Scientist: The surface this nanobody covers on the ATP synthase epsilon chain, from an unclassified Actinomycetales, includes the strands carrying V and W side chains, a nearby loop and part of a helix.

The target is MAGKTLRVDVVSPTGVVWSGEASQVTVPSEAGSLGVLPGREPVLAVLKEGDVRVFAGGGSQDLPISGGFVSVDDDVVTVVTSDPTTLAEFAADQAAATEEA

The starting nanobody is QVQLQESGGGLVQSGGSLRLSCAASRNLSIFKRMGWYRQAPGNQRELVASISSGGVINYVDSVKGRFTISRDIAENTVYLQMNSLNPEDTAVYYCKGQEAVLGFRISYWGKGTQVTVSS

Computed backbone of the complex, before any changes:
């Protein structure tokens, strides 16, 4: 009935981090991983550190966040987050790659 | 939105070669790191090879000397040349690109391409 897509915005105080359409979004809610499909009843949930996962176009996107909240209504998913996830994870990946060389 | 599209998978005999391509819908310069991952049935997705924006390359030990990652910035494409293939290389191969936006690291994944190595 509703379209087979969600409208997704991931925002921070400094701007829009990601925006687009998705067939499914998974968010790291404090109560456990929360999956959102088109047609879902309205929900507002608090998010913990983890990945926002967006599935679209046969592919997917992973967006690590430190926390925030998600609002779902009328197939519009808005994730509000304040801080990027740890830069230490990114630096560790780079350091490990360098040491292997 | 960024889209990654893998191609070049297929069936090949042991000892054979394949070249995978990953076409990006955006300029490759937006990615801090791109790479290839693979997932065999029942296993976790594992890193195979990656290349940073500065050209730093990393390979998992099991493919060193057999696989070569490269890129063509003008064509927005990353390649994985796979030589001396063996049945243990059978998996779905995924292209990954990692972008930084406002300090957030966003990982983009393609849909994958199947590689099957027969004995």
């Amino acid at each position: 009935m509703a379209g087979k897509t969600l409208r997704v915005d991931v925002v921070s105080p400094t701007g829009v981090v990601w925006s687009g359409e998705a067939s499914q979004v998974t968010v790291p809610s404090e109560a456990g991983s929360l999956g959102v499909l088109p047609g879902r009843e309205p929900v507002l949930a608090v998010l913990k550190e983890g990945d926002v996962r967006v599935f679209a176009g046969g592919g997917s996107q992973d967006l690590p966040i430190s926390g925030g909240f998600v609002s779902v209504d009328d197939d519009v998913v808005t994730v509000v987050t304040s801080d990027p996830t740890t830069l230490a994870e990114f630096a560790a990946d780079q350091a490990a790659a360098t040491e292997e060389a | 939105q960024v889209q990654l599209q893998e191609s070049g998978g297929g069936l090949v005999q042991s000892g054979g070669s394949l070249r995978l391509s990953c076409a990006a819908s955006r300029n490759l310069s937006i990615f801090k790191r791109m790479g290839w991952y693979r997932q065999a049935p029942g296993n976790q997705r594992e890193l195979v090879a990656s290349i940073s924006s500065g050209g730093v390359i990393n390979y998992v030990d099991s493919v060193k000397g057999r696989f070569t990652i490269s890129r063509d910035i003008a064509e927005n494409t990353v390649y994985l040349q796979m030589n001396s293939l063996n049945p243990e290389d059978t998996a779905v191969y995924y292209c990954k690109g990692q972008e930084a936006v406002l300090g957030f690291r966003i990982s983009y994944w393609g849909k994958g391409t199947q590689v099957t190595v027969s004995s």

Colleague: Numbering is sequential along each chain. The nanobody's CDR3 lies over target V17, W18, L63 and P84 and reaches E89. All structures and binding effects here are computed, not measured.

Scientist: Each design builds on the best design so far. What about R33W with F104Y? Binder R33 grazes target Q94 and A97, while F104 rests against S12, V17, T81, D83 and P84.

Colleague: The pair is predicted to destabilize the complex severely, leaving no reliable pose. Tyrosine's hydroxyl may suit that snug site poorly, but either mutation could be responsible.

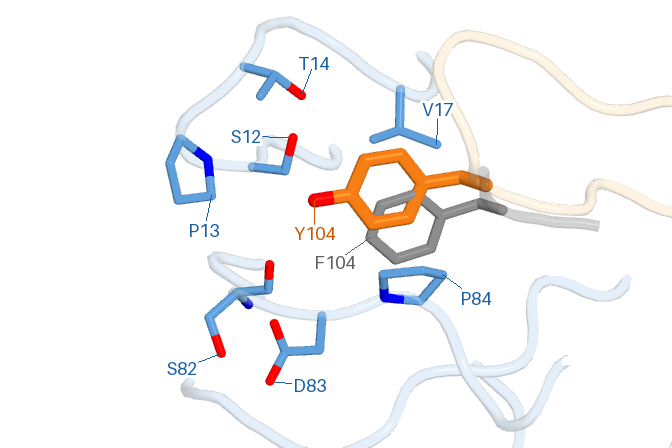
F104Y overlaid on the earlier pose near target S12, V17 and P84, with the old side chain gray, the new one orange and target residues blue. Each close-up shows one of several predicted models, with close polar atoms joined by dashes; the description keeps to bonds found in a majority of the models.

Scientist: And V101M, where the binder's valine leans on target V17?

Colleague: It is predicted to destabilize the complex greatly, and the binder's placement becomes uncertain. A long, flexible side chain may fit badly here.

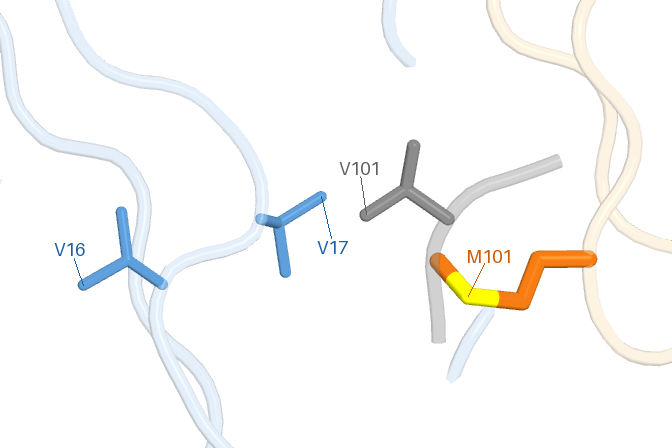
V101M overlaid on the earlier pose beside target V16 and V17.

Scientist: What about V101L at that same V17 contact?

Colleague: Leucine is also predicted to destabilize it sharply, with no dependable pose. Hydrophobicity alone seems insufficient; valine's branching next to the backbone may help shape the loop.

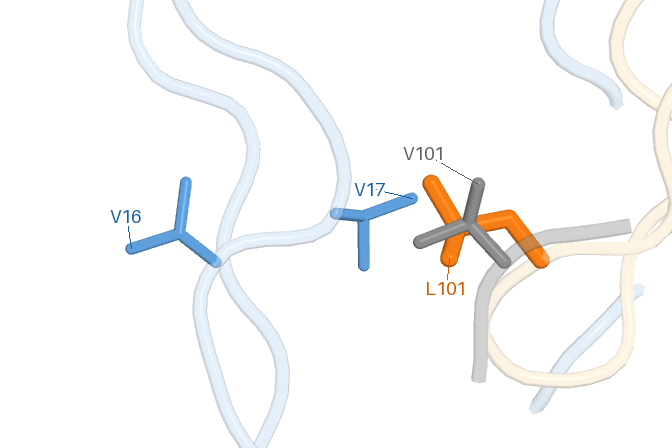
V101L overlaid on the earlier pose beside target V16 and V17.

Scientist: How about A100R with G103R? Binder A100 has no lasting contact, and G103 just brushes target P84.

Colleague: Together they are predicted to stabilize the complex greatly, making this the best design so far. R100 forms salt bridges with target E89 and D93. R103 lies against D83, P84 and E89, bridging to E89 and hydrogen bonding to P84's backbone. Positive charge probably suits this acidic patch, though neither arginine can be credited separately.

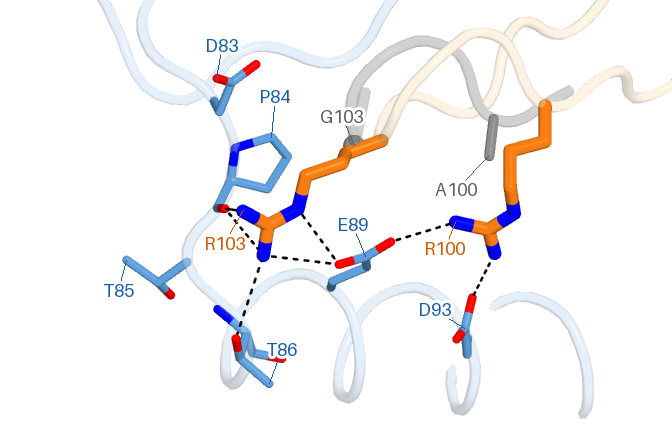
A100R and G103R near target D83, P84, E89 and D93.

Scientist: With those kept, what does I106R do? The binder's isoleucine sits against target L63.

Colleague: It is predicted to destabilize the complex heavily, and no trustworthy pose emerges. Burying a charge against leucine is probably costly.

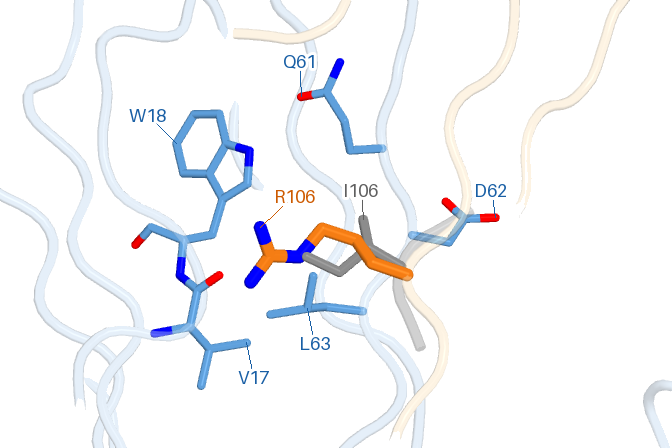
I106R overlaid on the earlier pose near target V17, W18 and L63.

Scientist: And S50T with F104L? Binder S50 makes no consistent contact; F104 still fills the site around target V17 and P84.

Colleague: These are predicted to destabilize the complex strongly, leaving the pose uncertain. Leucine may not fill the ring's space, but S50T could contribute too.

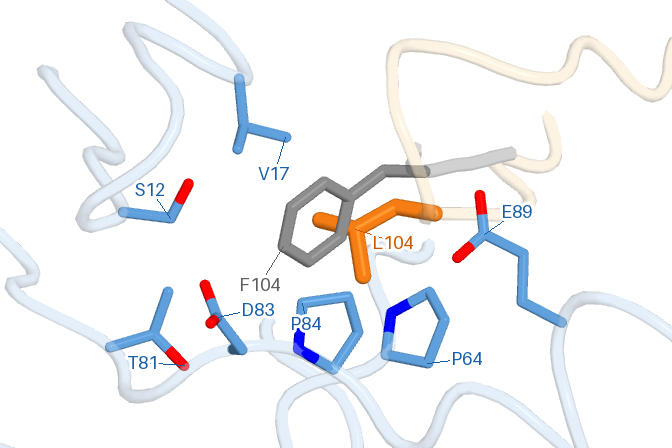
F104L near target S12, V17, T81 and P84.

Scientist: What about Q98L? The binder's glutamine hardly reaches target A96.

Colleague: That mutation is predicted to stabilize the complex and is carried forward. L98 settles against A96, while binder F104 gains target L63 and I106 gains V17 and W18. A nonpolar side chain likely matches the alanine's methyl group better.

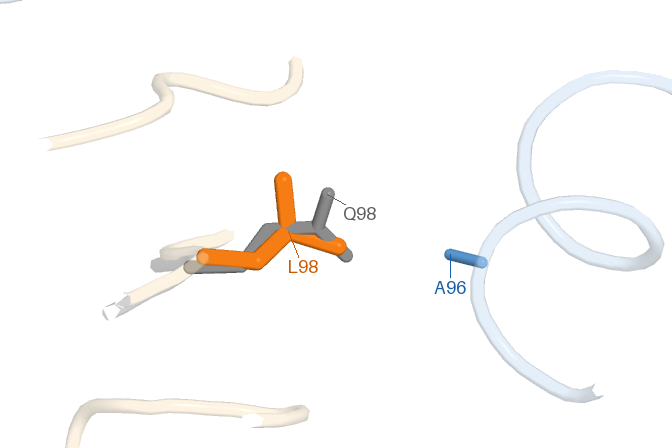
Q98L beside target A96.

Scientist: And L102F, where the binder's leucine covers target T14 and G15?

Colleague: Predicted stability is essentially unchanged, so leucine stays. The ring keeps both contacts and adds V17, suggesting room for bulk but little reward.

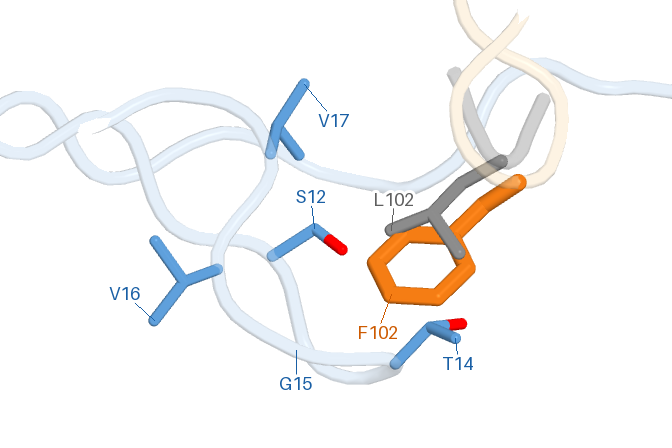
L102F near target T14, G15 and V17.

Scientist: How does R105W fare? In the best design so far, binder R105 rests on target A92.

Colleague: Tryptophan is predicted to stabilize the complex, so it stays. It spreads over A92, D93 and A96 and hydrogen bonds to D93. Binder R103 also gains a salt bridge to target D83, which F104 stops touching. The indole probably suits this helix by covering alanines while offering its NH to the aspartate.

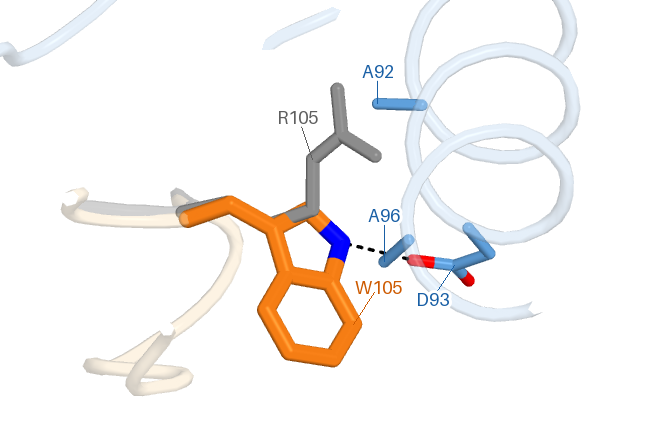
R105W against target A92, D93 and A96.

Scientist: What about R103W? That binder arginine pairs with target D83 and E89 and bonds to P84's backbone.

Colleague: This one is predicted to destabilize the complex substantially. The ring touches D83, P84 and F90, but the arginine's polar bonds vanish, as do the binder R100 bridge to E89 and R33 bridge to E99. Charge pairing appears more valuable here than bulk.

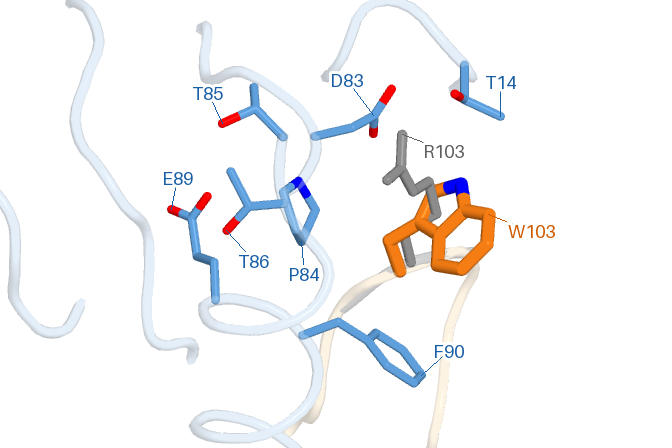
R103W near target D83, P84, E89 and F90.

Scientist: And V101I, at the binder's contact with target V17?

Colleague: The prediction shows no real change, and valine remains. Isoleucine keeps the V17 contact, though binder I106 loses its own. Sharing valine's beta branch may explain the tolerance, although methionine and leucine appear in an earlier background.

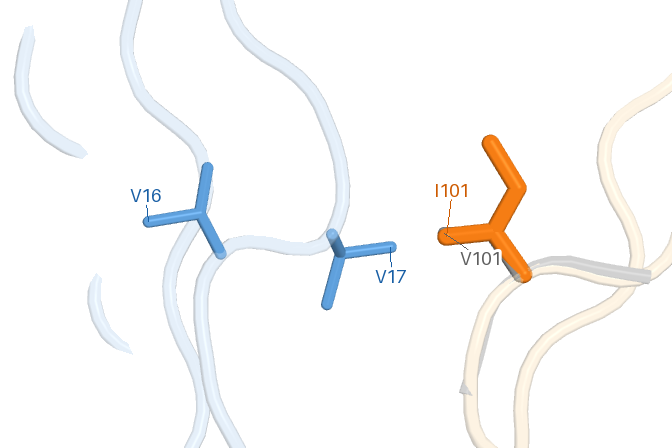
V101I beside target V16 and V17.

Scientist: What does R33L do? Binder R33 now hydrogen bonds to the backbone of target A96 and A97 and forms a salt bridge with E99.

Colleague: It is predicted to destabilize the complex. Leucine only skims A96, presumably because it lacks the reach and polar groups to hold the helix's end.

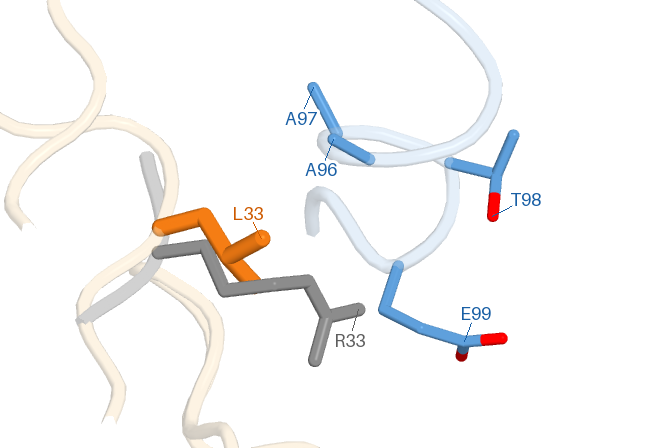
R33L near target A96, A97 and E99.

Scientist: And V56T with V101I? Binder V56, in CDR2, has no regular partner; V101 touches target V17.

Colleague: The complex is predicted to be about as stable as before, so neither is kept. T56 finds no steady partner either, and I101 stays on V17, leaving the interface much the same.

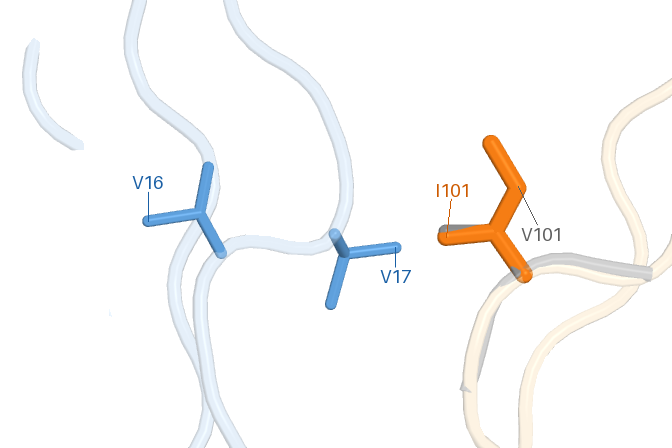
V101I, from the design also carrying V56T, beside target V16 and V17.

Scientist: How about R100D with W105L? Binder R100 bridges to target E89 and D93, and W105 covers A92, D93 and A96.

Colleague: The combination is predicted to destabilize the complex drastically, with no credible pose. Aspartate would likely repel the acidic helix, and leucine cannot hydrogen bond to D93, but their shares are unknown.

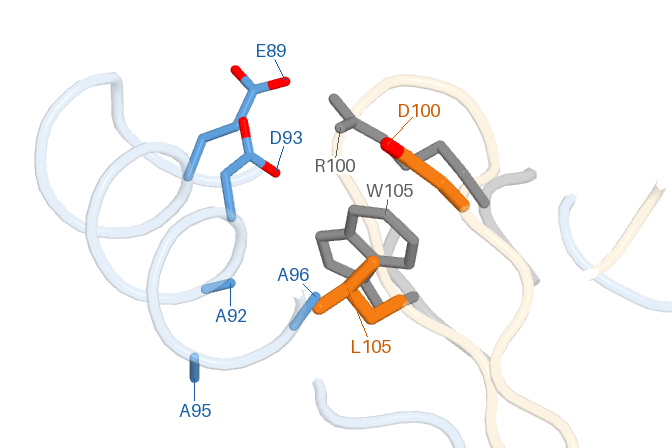
R100D and W105L overlaid on the earlier pose near target E89, A92, D93 and A96.

Scientist: What about W105K alone, replacing that ring on target A92, D93 and A96?

Colleague: Lysine is predicted to destabilize the complex. It forms a salt bridge with D93 but gives up the alanines, and binder R103 loses target D83. As with arginine here, charge seems worth less than broad coverage.

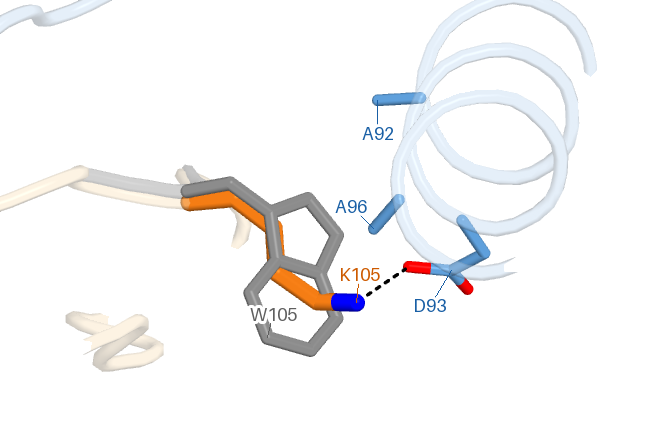
W105K near target A92, D93 and A96.

Scientist: And F104W? The binder's phenylalanine touches target S12, V17, T81 and P84.

Colleague: The larger ring is predicted to destabilize the complex. It trades T81 for D83, while binder R103 no longer rests against D83. The site may be sized closely for phenylalanine.

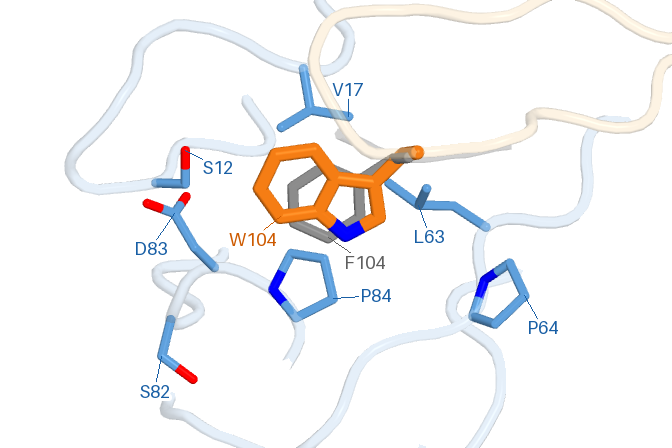
F104W near target S12, V17, D83 and P84.

Scientist: Which design is best overall?

Colleague: The one carrying Q98L, A100R, G103R and R105W, which is predicted to form a far more stable complex than the start.

Its sequence is QVQLQESGGGLVQSGGSLRLSCAASRNLSIFKRMGWYRQAPGNQRELVASISSGGVINYVDSVKGRFTISRDIAENTVYLQMNSLNPEDTAVYYCKGLERVLRFWISYWGKGTQVTVSS

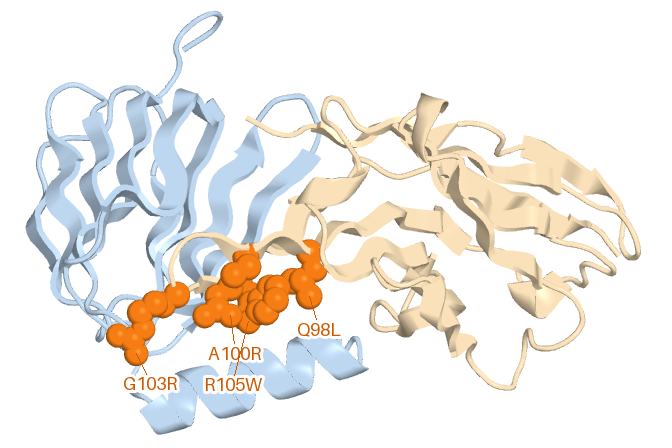
The whole final complex, with the target pale blue, the binder pale orange and side chains that differ from the start as orange spheres.

Scientist: So what does this target want from a binder?

Colleague: The predictions favor nonpolar side chains on the target's strands: a beta-branched residue at binder 101 against V17, phenylalanine at 104 between V17 and P84, and isoleucine at 106 over V17, W18 and L63. Binder S107 and W109 add backbone hydrogen bonds to target D62 and S60.

They favor arginines at binder 33, 100 and 103 for the target's acidic D83, E89, D93 and E99, with L98 and W105 covering the helix's alanines. Binder 102 accepts leucine or phenylalanine. They argue against methionine or leucine at 101, a larger ring at 104, arginine at 106, swapping W105 for a positive charge, and replacing the arginines that face acids.